The target is the acyl carrier protein of Fulvivirga.

Target sequence: MSATKANYLDEVKNILTDVGIESTSITEDSNLARDLGLDSLDLTDLMMRLEVKFGIQVNDLDAQQLATVEDVVNYLDKNLG

Starting minibinder sequence: SLGERLLREFLRRVGARGPFSPRQEEMVEHMTRAAARAFATAPPEEGQALLDHAVEKALRRIDALQ

Folding the sequences together gives this model.
């Protein structure tokens, strides 16, 4: 994993812990809904926080494709470099 | 509280773009509830930026609906 991707992973984990997910439960393979138990409001919250932190907008179609922590990290890497 | 003030301002800014169709009202409710969660836990220094972004995101999603 590149240093840039590691930074994105850290930020995603920080937001997930802010919404109550135990940090030791979070892996790259973790499914946001199925494994971490996020509902649609949690996912909207997560996306808004990421968008503010990184200065981006994630359209709804792209957001629907982000199922795992790794999907979110890869999306950030692709769209931010 | 800061979270309550941010939510009140969110509602004021989003509501000013009404009236909304029934589909748009469902999106308003969804975005409002998500924003309330975000504002309740946001660090104080991030509150204004989060408010501005949440309003913009809500209106973009609402405007995409008929």
């Amino acid at each position: 994993m590149s240093a840039t991707k590691a930074n994105y992973l850290d930020e995603v984990k920080n937001i997930l812990t802010d919404v109550g997910i135990e940090s030791t439960s979070i892996t790259e393979d973790s499914n946001l809904a199925r494994d971490l138990g996020l509902d649609s409001l949690d996912l909207t919250d997560l996306m808004m926080r990421l968008e503010v932190k990184f200065g981006i907008q994630v359209n709804d179609l792209d957001a629907q494709q982000l199922a795992t922590v790794e999907d979110v990290v890869n999306y950030l890497d692709k769209n931010l470099g | 509280s800061l979270g309550e003030r941010l939510l009140r301002e969110f509602l004021r800014r989003v509501g000013a773009r009404g009236p909304f169709s029934p589909r748009q009202e469902e999106m308003v409710e969804h975005m409002t509830r998500a924003a309330a969660r975000a504002f309740a836990t946001a660090p104080p220094e991030e509150g204004q930026a989060l408010l501005d972004h949440a309003v913009e995101k809500a209106l973009r999603r609402i405007d995409a609906l008929q």

All structures and outcomes here are computed rather than measured, so real binding may differ.

The binder's A54, on helix 3, only grazes the target's M48. Is A54L anything to worry about?

Result: Yes, binding is predicted to worsen sharply. The candidate cannot be placed reliably on the target, so its contacts are unknown. A likely explanation is that leucine needs more room than this spot offers.

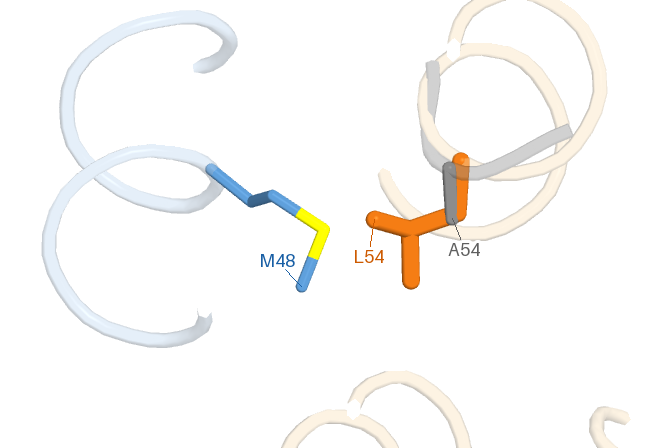
Binder edit A54L beside target M48, with the old side chain in gray, the new one in orange and the target residue in blue. These views use one predicted model apiece and draw its polar contacts as dashes; the text counts only contacts that most of the models share.

The binder's E45, also on helix 3, has no lasting contact with the target. Does E45S sacrifice binding strength?

Result: No, predicted strength is about the same. Serine finds no partner either, which probably explains why the lost charge matters little. The edit is not carried forward.

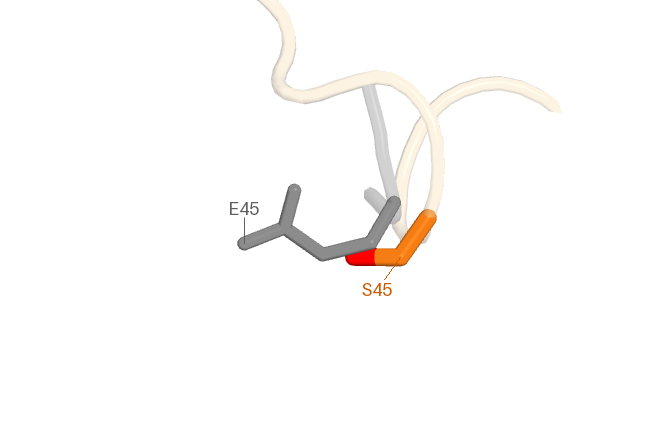
Binder edit E45S, with no target residue near enough to show.

On helix 3, the binder's L50 brushes the target's M48 and V52. What is the call on L50I: keep, cut or indifferent?

Result: Indifferent; modelled binding is flat, and L50 stays. Isoleucine brushes only V52. So light a contact seems to tolerate either hydrophobic shape.

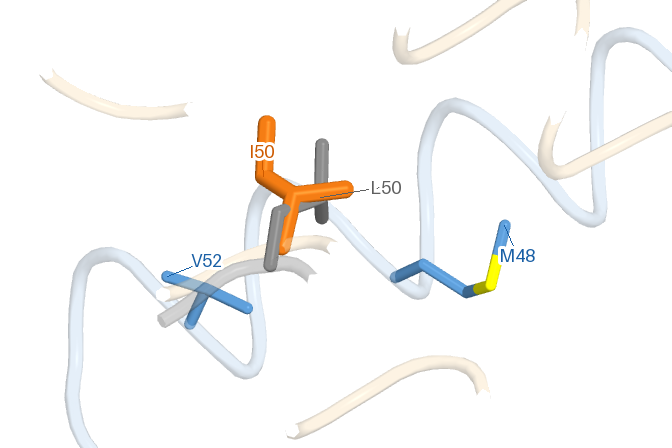
Binder edit L50I with target M48 and V52.

The binder's R61, late in helix 3, forms a salt bridge with the target's D60. Does the R61D candidate retain, exceed or fall short of the binding of the best design so far?

Result: It falls short in the prediction, and no dependable binding arrangement emerges. Aspartate presumably replaces an attraction to D60 with repulsion between negative charges.

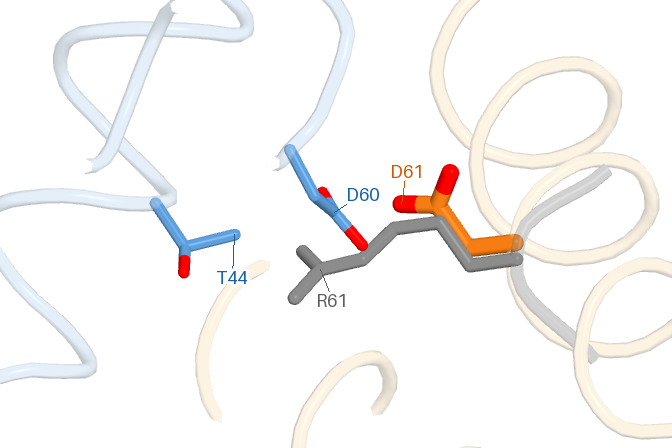
Binder edit R61D with target T44 and D60.

On helix 2, the binder's H30 rests against the target's S40 and L41 and hydrogen-bonds to its T44. What happens to binding with H30E?

Result: Predicted binding decreases, and the binder's placement becomes uncertain. Glutamate may be a poor substitute for the ring, and it brings negative charge toward an already acidic surface.

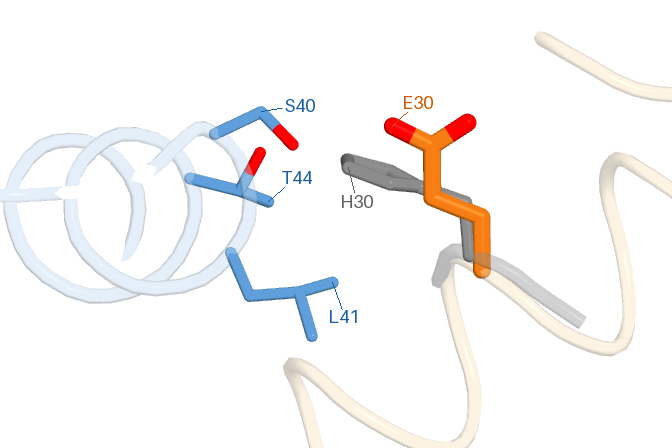
Binder edit H30E with target S40, L41 and T44.

The binder's M31, on helix 2, lies against target T44. On helix 3, its L50 skims target M48 and V52, while its K57 leans on M48 and pairs with target E51. How would you rate M31F, L50I and K57A together: helpful, harmful or neutral?

Result: Harmful, with a large predicted loss and no trustworthy complex. L50I alone is neutral, so suspicion falls on added bulk at binder position 31 or the loss of the lysine's contacts, but these cannot be separated.

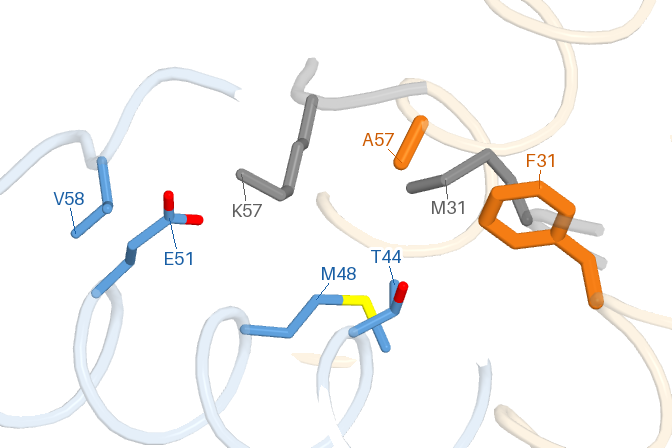
Binder edits K57A and M31F with target T44, M48, E51 and V58.

From helix 2, the binder's R37 makes salt bridges to the target's D39 and D42 and lies along its L41. Should R37N cause concern?

Result: Yes, binding is expected to weaken. Where the candidate would sit is unclear, but short, neutral asparagine probably cannot replace arginine's reach and charge at this acidic patch.

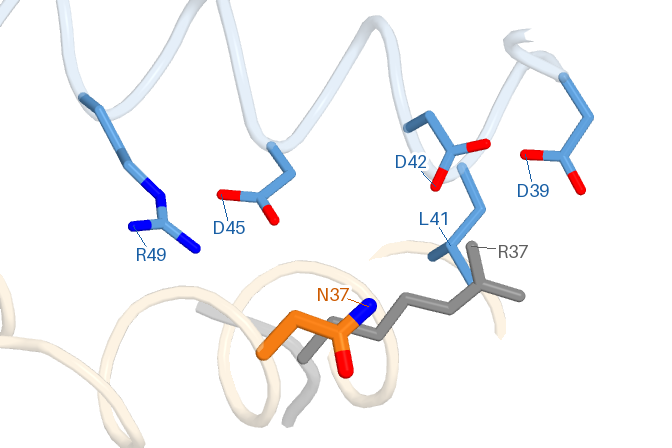
Binder edit R37N with target D39, L41, D42, D45 and R49.

The binder's A35, on helix 2, just reaches the target's M48. Does A35I cost any binding strength?

Result: Yes, predicted strength drops, and the candidate has no well-defined position on the target. Branched isoleucine may crowd the interface or suit the helix less well than alanine. The starting sequence remains the best design so far.

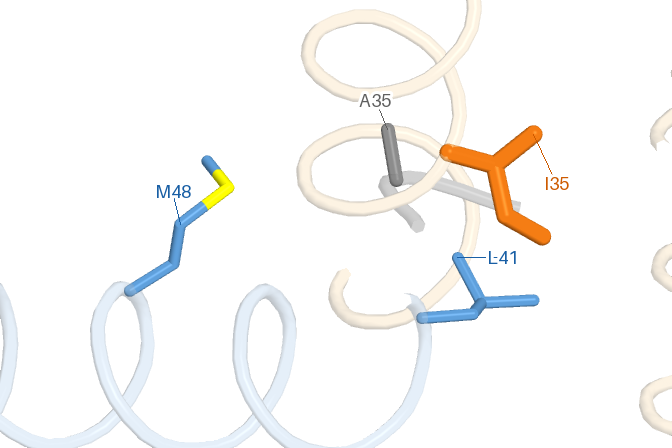
Binder edit A35I with target L41 and M48.

The binder's T41, on helix 2, hydrogen-bonds to the target's R49. Would you keep T41R, cut it or be indifferent?

Result: Keep it; predicted binding improves. The new arginine rests on the target's V19 and forms salt bridges with its D42 and D45. It also sits near the positive target R49, but the attraction to the aspartates apparently outweighs that repulsion. T41R is carried forward.

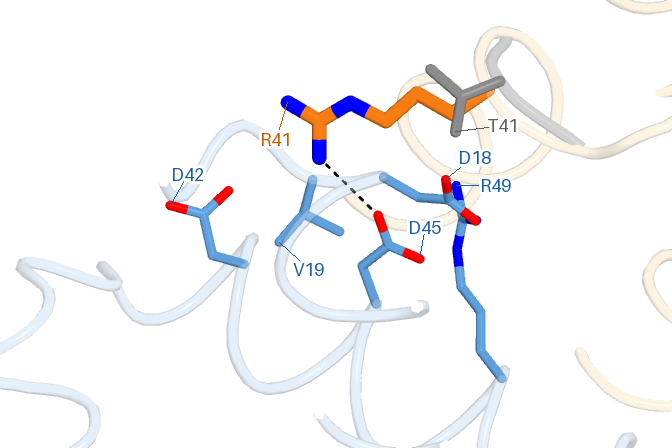
Binder edit T41R with target D18, V19, D42, D45 and R49.

On helix 3, the binder's K57 lies against target M48 and forms a salt bridge with target E51. Does the K57F candidate match, exceed or fall short of the best design so far?

Result: It exceeds it in predicted binding by a wide margin, and K57F joins T41R. The ring settles against the target's T44, M47, M48 and E51. Covering this methionine-rich surface is probably worth more than the lysine's charge. E51 also gains a new salt bridge with binder R60, which now rests against target Q57 instead of hydrogen-bonding to it. Elsewhere, binder R41 adds a hydrogen bond to the backbone of target V19, and binder H53 leaves M48.

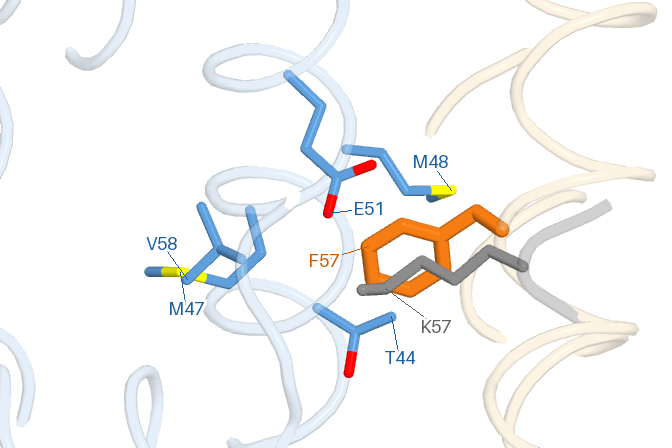
Binder edit K57F with target T44, M47, M48, E51 and V58.

The binder's A34, on helix 2, now sits against the target's L41 and T44. If A34L is introduced, what happens to binding?

Result: Computed binding decreases steeply, so the candidate is set aside. Leucine reaches the target's T44, D45 and M48 but leaves L41. Packing is also lost between binder H30, M31 and R61 and target S40, T44 and D60, respectively. This suggests that, in these surroundings, the larger side chain nudges the partners out of alignment.

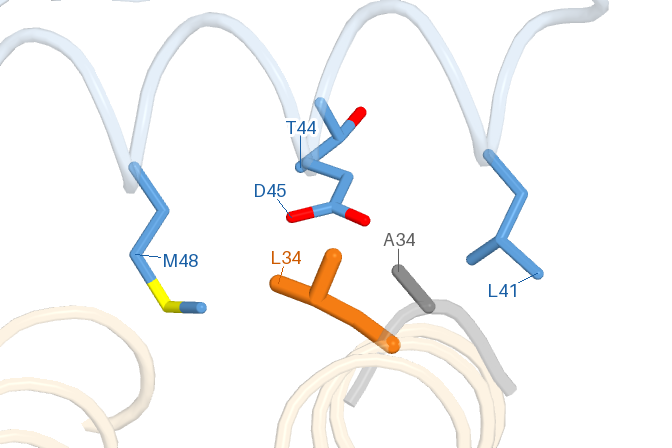
Binder edit A34L with target L41, T44, D45 and M48.

On helix 2, the binder's A34 touches target L41 and T44, and its A38 has a backbone hydrogen bond to target R49. Its A49, on helix 3, has no regular partner. Do A34L, A38S and A49E together help, hurt or make no difference?

Result: They help predicted binding, and all three are carried forward. Binder L34 covers target L41, T44, D45 and M48. Binder S38 keeps the backbone bond and adds hydrogen bonds to target D45 and R49. The binder's E49 meets target V52 and its A54 settles onto M48, while its H30 loses contact with target S40, L41 and T44.

Since A34L alone does badly, one or both of the accompanying edits must change the balance. Serine's new bonds are a plausible cause, though no candidate isolates A38S. An edit that fails alone can still belong to a favorable combination.

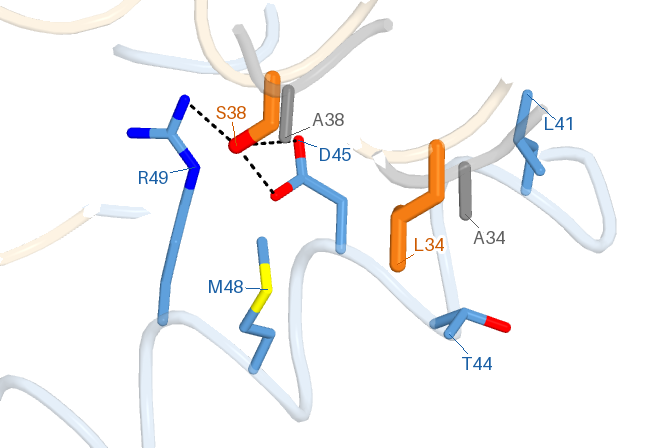
Binder edits A34L and A38S with target L41, T44, D45, M48 and R49.

The binder's E25, on helix 2, makes no consistent contact with the target. Is the charge reversal E25R a reason to worry?

Result: No, it is predicted to leave binding much as it is. Arginine does not engage the target either, so the position is probably too remote for its charge to count. E25 stays.

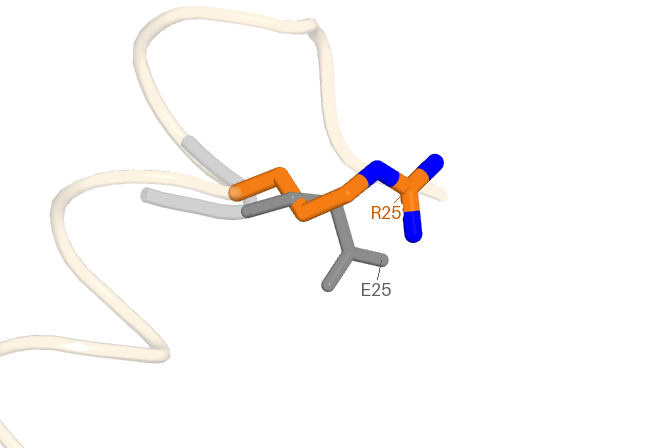
Binder edit E25R, with no target residue within drawing distance.

The binder's F57, on helix 3, presses against the target's T44, M48 and E51. Does F57I give up binding strength?

Result: Yes, a great deal of predicted strength is lost. Isoleucine touches only M48. The hydrogen bond from binder S38 to target R49 disappears, as does the salt bridge from binder R60 to E51. Being hydrophobic seems insufficient here without the ring's breadth and reach.

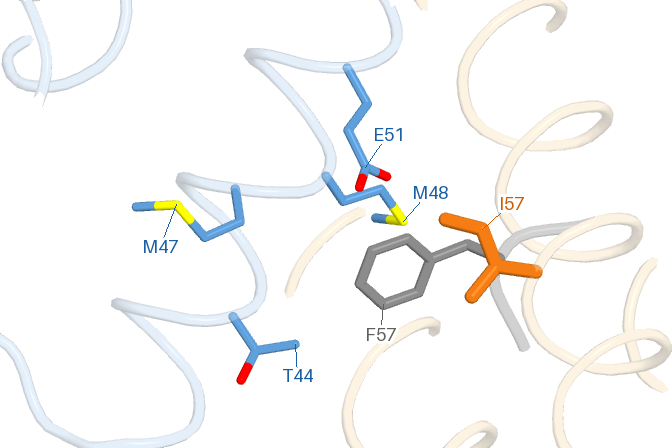
Binder edit F57I with target T44, M47, M48 and E51.

Along helix 3, the binder's E49 touches target V52, its H53 lies against target E51 and V52 and hydrogen-bonds to E51, and its A54 rests on target M48. What is your call on E49N, H53F and A54Y together: keep, cut or indifferent?

Result: Cut; modelled binding is far worse, with no reliable arrangement to inspect. Crowding by tyrosine would agree with the A54L outcome, and phenylalanine cannot make histidine's hydrogen bond, but no single edit can be blamed.

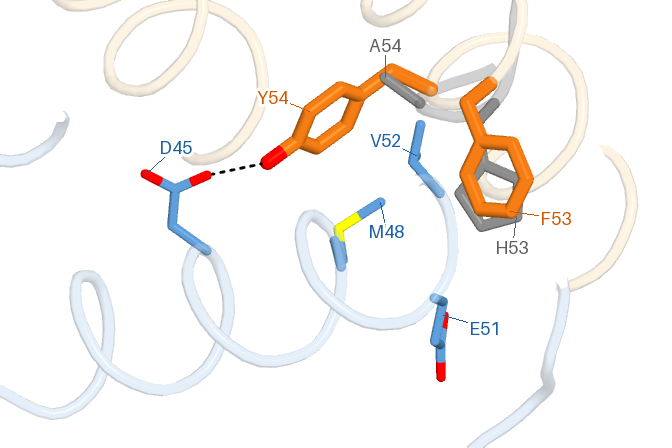
Binder edits H53F and A54Y with target D45, M48, E51 and V52.

F57K restores the binder's original lysine where the ring covers target T44, M48 and E51. Does this candidate retain, exceed or fall short of the binding of the best design so far?

Result: It is predicted to fall far short. Lysine regains the salt bridge with E51 but none of the ring's packing. Binder S38 also loses a hydrogen bond to target R49, and binder R41 loses its bond to the backbone of target V19. Again, broad packing appears more valuable here than a charge pair.

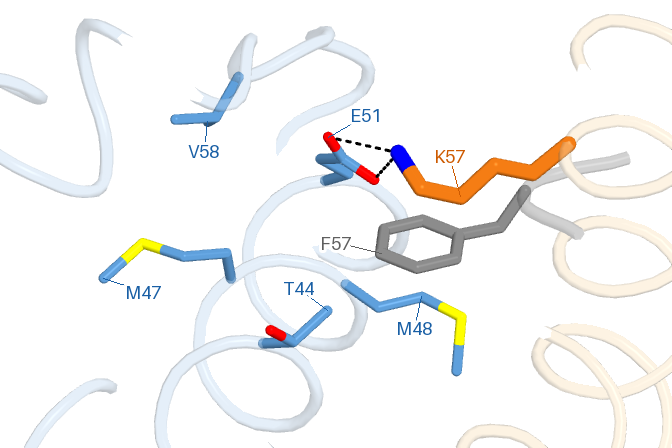
Binder edit F57K with target T44, M47, M48, E51 and V58.

On helix 2, the binder's R33 grazes target L41, and its S38 hydrogen-bonds to target D45 and R49. Its E56, on helix 3, sits near the similarly charged target E51. What happens to binding with R33E, S38D and E56D together?

Result: Predicted binding decreases greatly, and the candidate's placement is unresolved. Extra negative charge facing an acidic target is a likely cause, especially beside D45, although each edit's share is unknown.

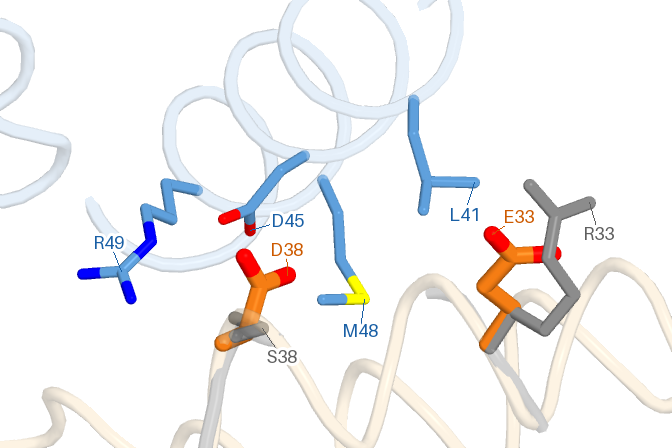
Binder edits S38D and R33E, overlaid on the earlier design's pose, with target L41, D45, M48 and R49.

The binder's S38, on helix 2, offers its hydroxyl to the target's D45 and R49 and also has a backbone bond to R49. How does S38I rate: helpful, harmful or neutral?

Result: Harmful; the expected loss of binding is large. Isoleucine touches target M48 but makes none of those bonds. Binder R41 lets go of target V19, and binder R37 trades target D39 for D45. Binder H30 regains contact with target L41 and T44, evidently without making up the loss. This site seems to need a small side chain.

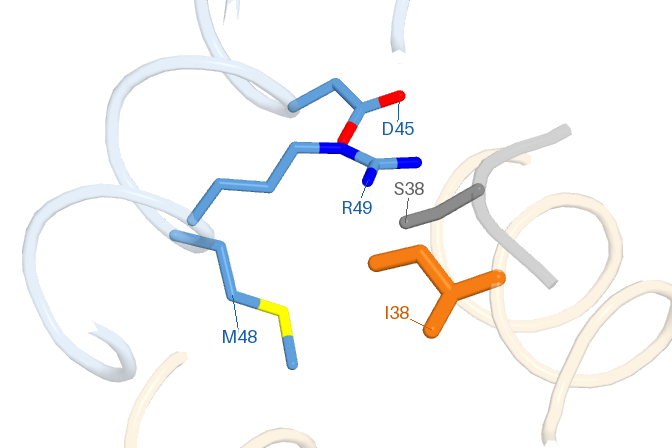
Binder edit S38I with target D45, M48 and R49.

The best design overall carries A34L, A38S, T41R, A49E and K57F. It is predicted to bind far better than the start, and its interface is modelled with confidence.

Final sequence: SLGERLLREFLRRVGARGPFSPRQEEMVEHMTRLAARSFARAPPEEGQELLDHAVEFALRRIDALQ

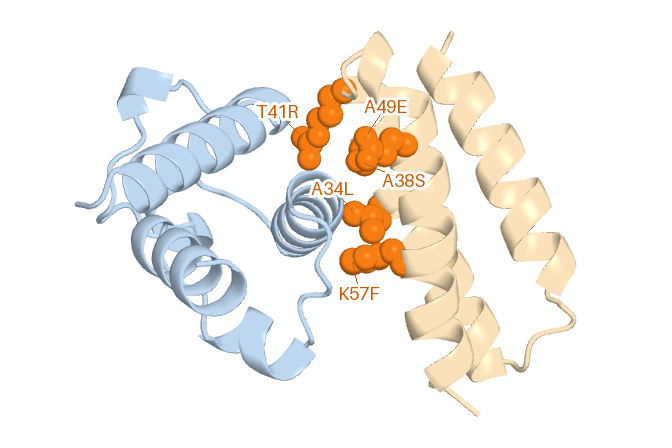
The whole final complex, with the target in pale blue, the binder in pale orange and the side chains changed from the start as orange spheres.

Against this target, the predictions favor a binder that combines a broad hydrophobic contact with well-placed positive charge. On helix 3, that means an aromatic ring at binder position 57, covering target T44, M48 and E51. On helix 2, it means arginines at binder positions 37 and 41, reaching the target's acidic cluster of D39, D42 and D45. Binder R61 pairs with target D60, while binder H53 and R60 engage target E51, though neither of those last two is tested alone. Small side chains suit the close approaches: serine at binder position 38, bonding to target D45 and R49, and alanine at binder positions 35 and 54, near target M48. Leucine at binder position 34 is favored only in the candidate that also has S38 and E49.

The predictions argue against bulk at binder positions 35, 38 and 54, isoleucine or lysine at 57, and giving up the arginines at 37 or 61. Acidic side chains near the target's aspartates are also best avoided, whereas the charge changes tried away from the interface, at binder positions 25 and 45, make little predicted difference.